Researcher: A methionine at the very end of the chain marks this site on the HopJ type III effector protein from Gammaproteobacteria. The binder is a nanobody, numbered sequentially along its chain.

The target is: MTLDALIAAIETAPDRVEFDDTQQVIEANYRYTPTGFRNGPLENAPGENAGSCRIFAFARRHGLSESQTLHCFGRFYRQDVLSDPTGEGHRNIRQFMQTGWQEIAFDRDPLTPLAM

The starting nanobody is: DVQLVESGGGLVQPGGSLRLSCAASGFRSYPSAYGWFRQAPGKEREFIGAINRYGSKTFYAVSEWGRFTISRDNSKNTLYLQMNSLRPEDTAVYYCAASPYFGLKKPEEYEYWGQGTLVTVSS

Modelled complex:
């Protein structure tokens, strides 16, 4: 799946976007540097929760809405989190549902575009 | 090298319309956003709006811009600014620009800039 195809899918059919597809597209188009980030009260050290780090950095670059960003987590959001509202797993997803973009901060941009 | 080249500027009567083009080339990695700015004499550059890389999402300055529309032809890697109902106050040099991030409005957040094209609205 290309970067443009993923963006189109996020915009037209977000409920069909899967975590592994999103990660594979990010890794094909960007070099990831392990980077610390905050998500509300959650502190993520460099290398911690790398999947969340990639998705939040990617989504910020492309100006994705909070809902579009959550759908990039695929079934981790749509099934695991939504079917278990009192659960404690997937803390970065659950936190982002509460505080959104306003409380996301990176130490630096973890994604560097790869040359074509 | 990266180039953004604006065209379509000129003299137009009040109430008229004009479409500006911006041809983009030379990117080693595509930017996430393209934007339009303008600068009237003696004023700072003013954000007009931006469009994402795919051309599917636009973002305009808070002021009422129902007169201006941004679009993109992905097959030609060309950005457009359609300007309608032009007024003398729209007289400015119009610039296209590119950013690694979509949603940004400040000139310093845009890495690449065109040379500008002059639009003069006068009777």
């Amino acid at each position: 799946m290309t970067l443009d195809a993923l963006i189109a899918a996020i915009e037209t059919a977000p409920d069909r976007v899967e975590f592994d597809d999103t990660q594979q597209v990010i890794e094909a188009n960007y070099r990831y540097t392990p980077t610390g980030f905050r998500n509300g009260p959650l502190e993520n050290a460099p290398g911690e929760n790398a999947g969340s780090c990639r998705i939040f950095a990617f989504a910020r670059r492309h100006g994705l809405s909070e809902s579009q960003t959550l759908h990039c987590f695929g079934r981790f959001y749509r099934q695991d989190v939504l079917s278990d509202p009192t659960g404690e797993g997937h803390r970065n997803i659950r936190q982002f549902m509460q505080t959104g973009w306003q409380e996301i901060a990176f130490d630096r941009d973890p994604l560097t575009p790869l040359a074509m | 090298d990266v180039q953004l080249v604006e065209s379509g500027g000129g003299l137009v009567q009040p109430g008229g319309s004009l479409r500006l083009s911006c041809a983009a080339s030379g990117f080693r990695s595509y930017p996430s956003a393209y934007g339009w700015f303008r600068q009237a004499p003696g004023k700072e550059r003013e954000f007009i709006g931006a469009i994402n890389r795919y051309g599917s999402k636009t973002f305009y300055a808070v002021s009422e811009w129902g007169r201006f529309t941004i679009s993109r032809d992905n097959s030609k890697n060309t950005l457009y600014l359609q300007m309608n109902s032009l007024r003398p106050e729209d007289t400015a040099v119009y610039y296209c620009a590119a950013s690694p991030y979509f949603g940004l409005k400040k000139p310093e957040e845009y890495e690449y800039w065109g040379q500008g094209t002059l639009v003069t609205v006068s009777s």

Modeller: All structures and binding outcomes here are computed, not measured. Each round mutates the baseline, the best nanobody so far, and the contact partners I name belong to the target.

Researcher: What do N52H and Y101K do?

Modeller: N52 in CDR2 hydrogen-bonds to E11, while Y101 in CDR3 lies against R61 and bonds to D109. The variant is a far poorer predicted binder, with no reliable placement. Histidine may fit badly, or R61 may repel the lysine.

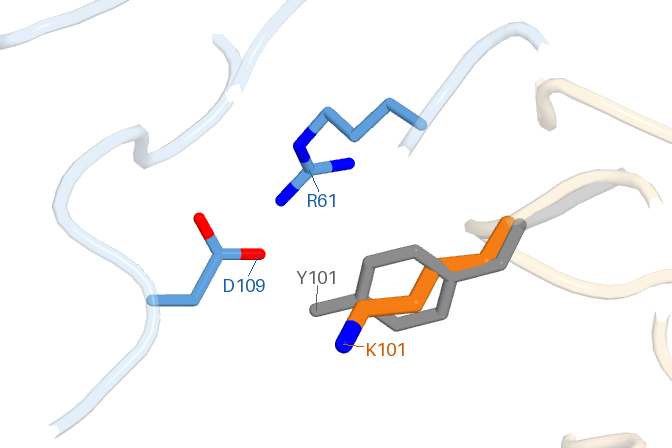
Y101K overlaid on the earlier pose near R61 and D109, with the old side chain gray, the new orange and target residues blue. The close-ups each come from a single predicted structure, whose polar contacts are dashed; the description keeps to bonds found in a majority of the models.

Researcher: And S32G with F102L?

Modeller: S32 in CDR1 and F102 in CDR3 both bond to R61's backbone, and F102 rests on H62 and G63. Predicted binding is far worse, and the pose is uncertain. Losing either the hydroxyl or the flat ring could be responsible.

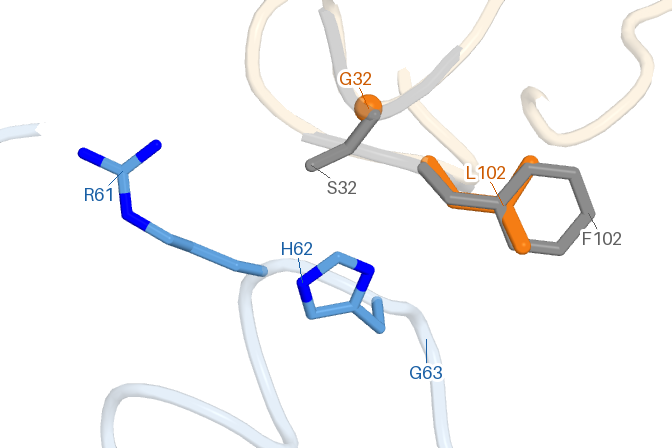
F102L and S32G on the earlier pose, by target R61, H62 and G63.

Researcher: What about Y54N alone?

Modeller: Y54 in CDR2 leans on the helical residues I7 and A8. This is a far better predicted binder and becomes the baseline. N54 touches D4 and the binder's R53 gains I7, although S32 loses its bond to R61. The tyrosine probably crowds this helix.

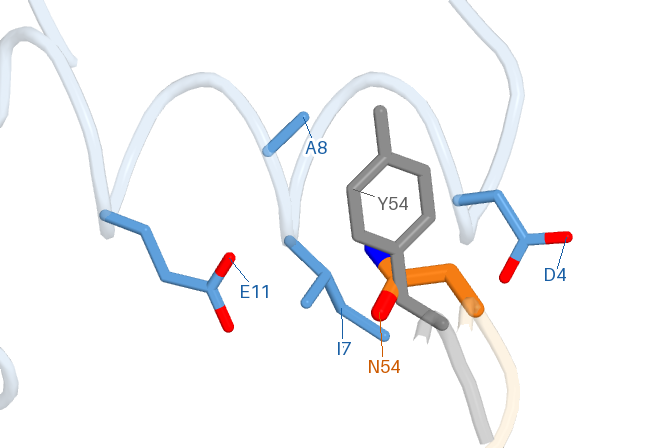
Y54N beside target D4, I7, A8 and E11.

Researcher: How do R28T and Y30G fare in CDR1?

Modeller: R28 pairs backbone to backbone with the terminal methionine, M116, which the binder's Y30 also touches. The pair is predicted to bind far worse. T28 shifts to A115 and G30 has no lasting contact. Binder N54 gains a bond to E11 and Y112 reaches M116, apparently too little compensation.

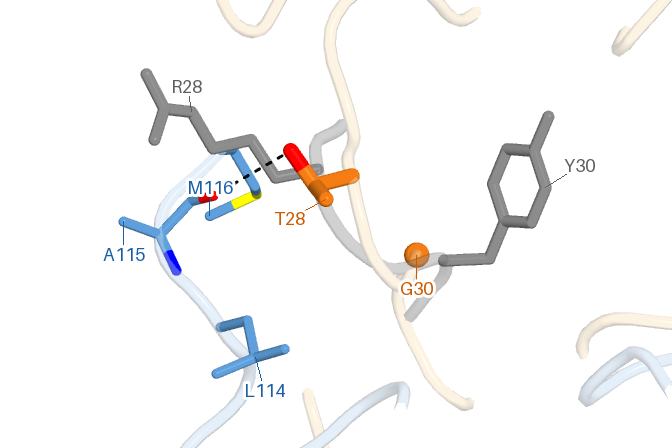
R28T and Y30G by target L114, A115 and M116, with the old binder overlaid.

Researcher: And R28S with Y30F?

Modeller: The same two M116 contacts are at stake. Predicted binding is far better, so both mutations carry forward. S28 keeps the backbone pairing, while F30 nestles against P113 and M116 and bonds to A115 through its backbone. The binder's V2 and F27 also reach M116, and S29 bonds to target N29. Trimming the side chains may let the loop settle along this nonpolar tail, though neither mutation can take sole credit.

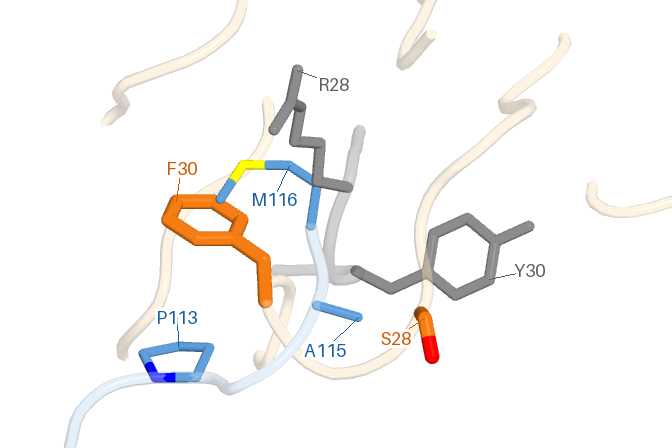
Y30F and R28S beside target P113, A115 and M116.

Researcher: What happens with R53N?

Modeller: R53 in CDR2 lies across L3 and I7 and forms a salt bridge with D4. Replacing it gives a far poorer predicted binder with no dependable pose. Asparagine probably lacks the necessary reach and charge.

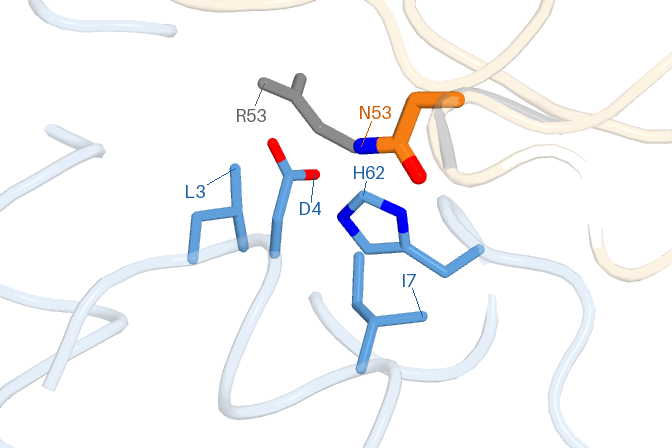
R53N on the earlier pose, by target L3, D4 and I7.

Researcher: And F30R with R53K?

Modeller: F30 holds the target's tail, and R53 its first helix. This variant is predicted to bind far worse and cannot be placed confidently. Arginine may suit the nonpolar tail poorly, so lysine's own effect stays unknown.

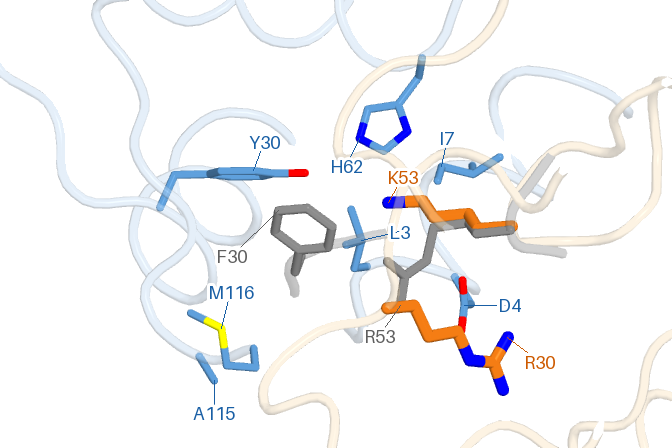
R53K and F30R on the earlier pose, by target D4, I7 and M116.

Researcher: What about S28T and Y101N?

Modeller: S28 pairs with M116's backbone, and Y101 contacts R61 and D109. The result is a far poorer predicted binder of uncertain placement. Threonine's branch may disturb the pairing, or asparagine may fall short of the ring's partners.

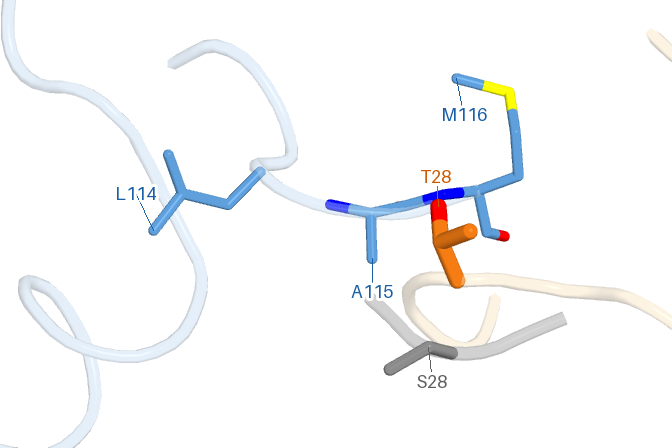
S28T on the earlier pose, by target L114, A115 and M116.

Researcher: How about S29M with R53Q?

Modeller: Binder S29 bonds to N29 and touches P113, while R53 bridges to D4. Binding is predicted to be far worse, and no clear pose emerges. Glutamine has no charge and methionine no hydroxyl, and either could matter.

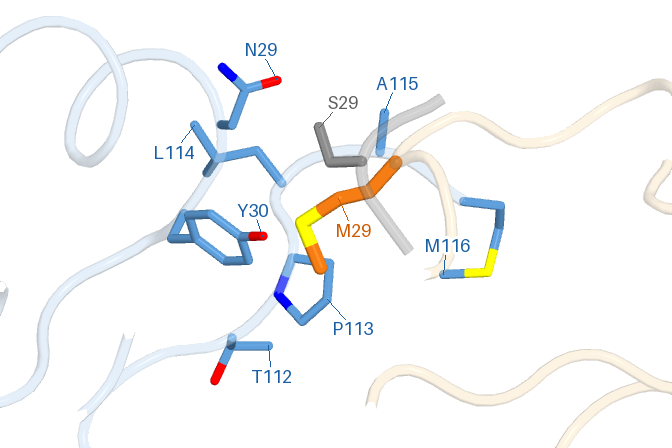
S29M on the earlier pose, by target N29 and P113.

Researcher: And N52G with K57W, both in CDR2?

Modeller: N52 bonds to E11, and K57 to the backbone of H62 and G63. This round yields a far poorer predicted binder without a trustworthy pose. Glycine might loosen the loop, or tryptophan might crowd it.

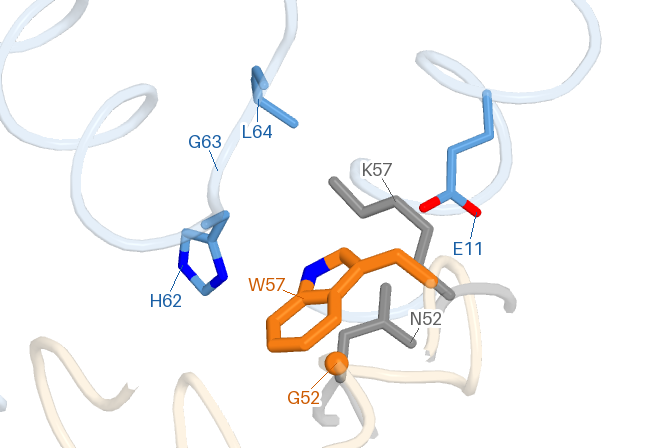
K57W and N52G on the earlier pose, by target E11, H62 and G63.

Researcher: What do R53S and N54D do?

Modeller: R53 engages L3, D4 and I7, whereas N54 only grazes that helix. They are predicted to make binding far worse, leaving the pose unresolved. A more negative loop plausibly sits badly opposite the acidic D4 and E11.

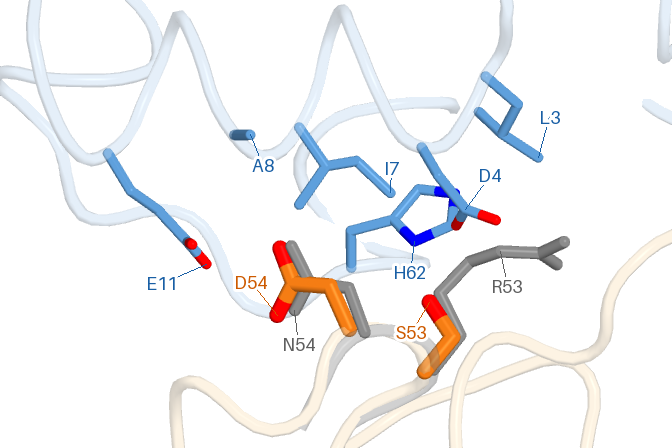
R53S and N54D on the earlier pose, by target D4, I7 and E11.

Researcher: And F30I with S32M?

Modeller: F30 rests on P113 and M116, and S32 just brushes R61 and H62. The variant is a far poorer predicted binder, with no settled placement. Isoleucine may not replace a flat ring, or methionine may lack room.

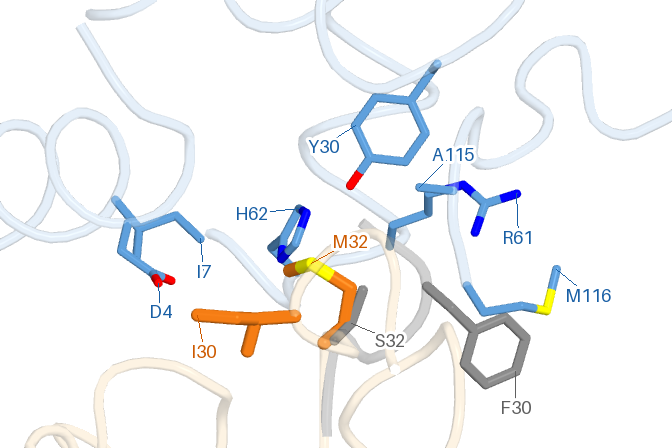
F30I and S32M on the earlier pose, by target R61, H62 and M116.

Researcher: What about S28T with P100F?

Modeller: S28 pairs with M116, and the backbone of P100 in CDR3 bonds to R61. Predicted binding is far worse. F100 keeps that bond and adds P113 and M116, but T28 moves to A115, and the binder's F27 and K57 lose M116 and H62 respectively. The disrupted backbone pairing may outweigh the added packing.

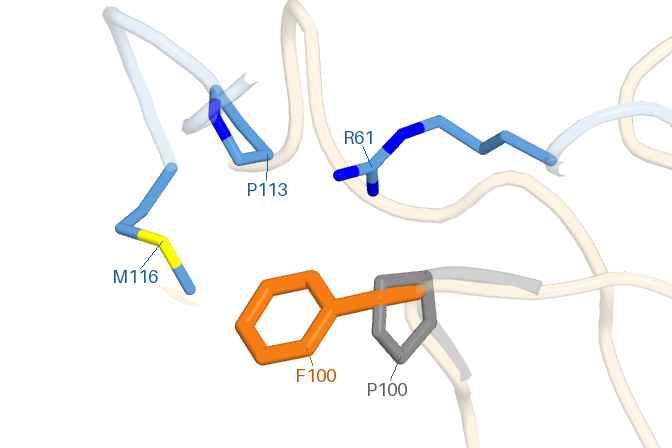
P100F beside target R61, P113 and M116.

Researcher: And N54I with P100E?

Modeller: N54 skims D4, I7, A8 and E11, and P100 has its backbone bond to R61. This is a better predicted binder and the new baseline. I54 packs against D4, I7 and A8, while E100 touches P113 and forms a salt bridge with R61. Either gain might offset E100's closeness to the negative D109 and binder F27's lost M116 contact.

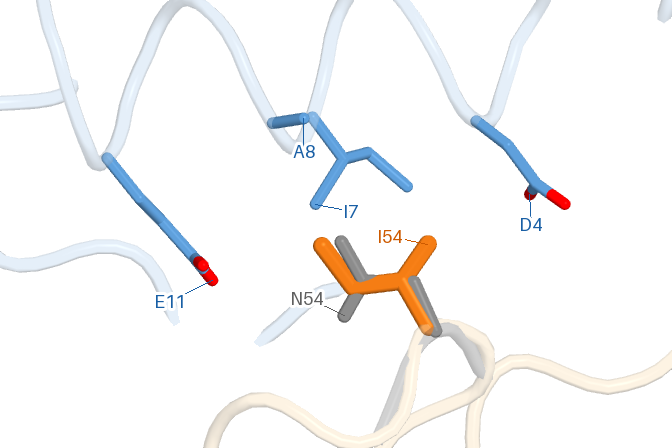
N54I beside target D4, I7, A8 and E11.

Researcher: How do F30L and S56L fare?

Modeller: F30 holds the tail, and S56 in CDR2 bonds to E11. The variant is predicted to bind worse. L56 trades that bond for contact with A8, and L30 finds no stable partner. The binder's V2 lets go of M116 and S29 of N29, suggesting that the ring helps seat its surroundings.

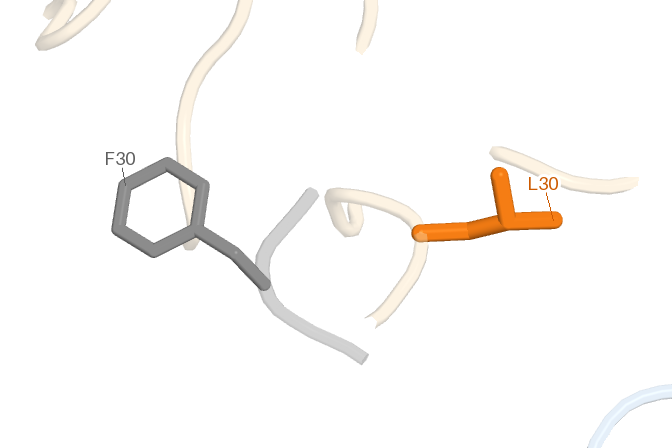
F30L with the old binder overlaid and no target residue close enough to draw.

Researcher: What about S28T with E100F?

Modeller: S28 pairs with M116, and E100 bridges to R61. The outcome is a far poorer predicted binder. T28 touches M116 without the backbone pairing, and F100 touches P113 and bonds to R61 through its backbone. Binder V2 loses M116, and S29 loses P113. The missing pairing or the missing salt bridge could explain it.

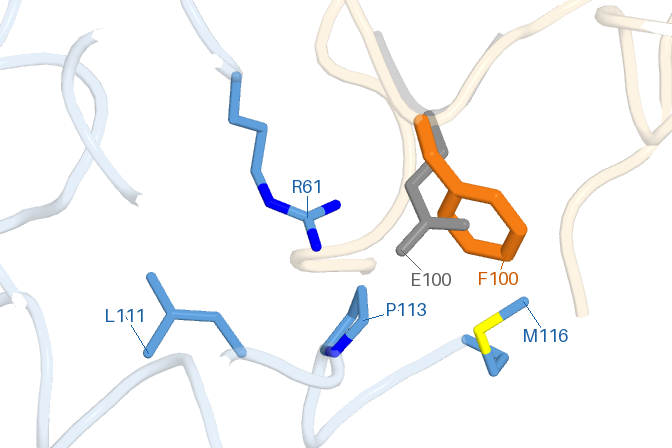
E100F beside target R61, L111, P113 and M116.

Researcher: Which design ranks highest overall?

Modeller: The one carrying R28S, Y30F, Y54I and P100E, a far better predicted binder than the start, with a confidently modelled interface.

Its sequence is: DVQLVESGGGLVQPGGSLRLSCAASGFSSFPSAYGWFRQAPGKEREFIGAINRIGSKTFYAVSEWGRFTISRDNSKNTLYLQMNSLRPEDTAVYYCAASEYFGLKKPEEYEYWGQGTLVTVSS

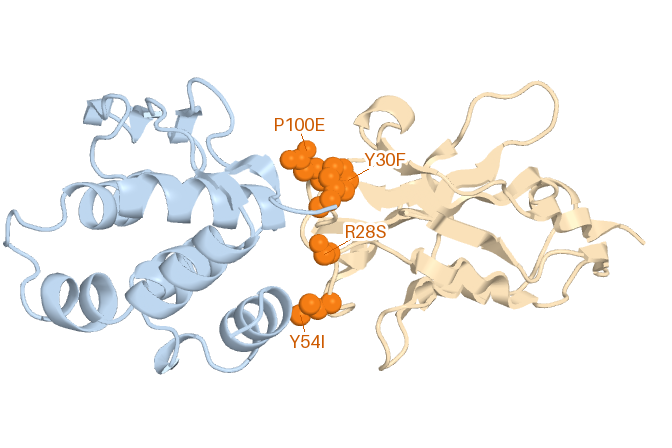
The final complex, with the target pale blue, the binder pale orange and side chains that differ from the start as orange spheres.

Researcher: So what does this target want from a binder?

Modeller: The predictions favor three anchors. Along the target's tail, they favor serine at binder position 28 for backbone pairing, serine at 29 to bond to N29, and phenylalanine at 30 against P113 and M116. On the first helix, they favor arginine at 53, a side chain smaller than tyrosine at 54, such as isoleucine, and small polar residues at 52 and 56 for E11. Around R61 and its neighbours, they favor glutamate at 100, aromatic rings at 101 and 102, serine at 32 and lysine at 57.

They argue against replacing R53, removing the ring at 30 or putting threonine at 28. Only Y54N and R53N appear alone, so the other preferences are inferred from paired mutations and modelled contacts.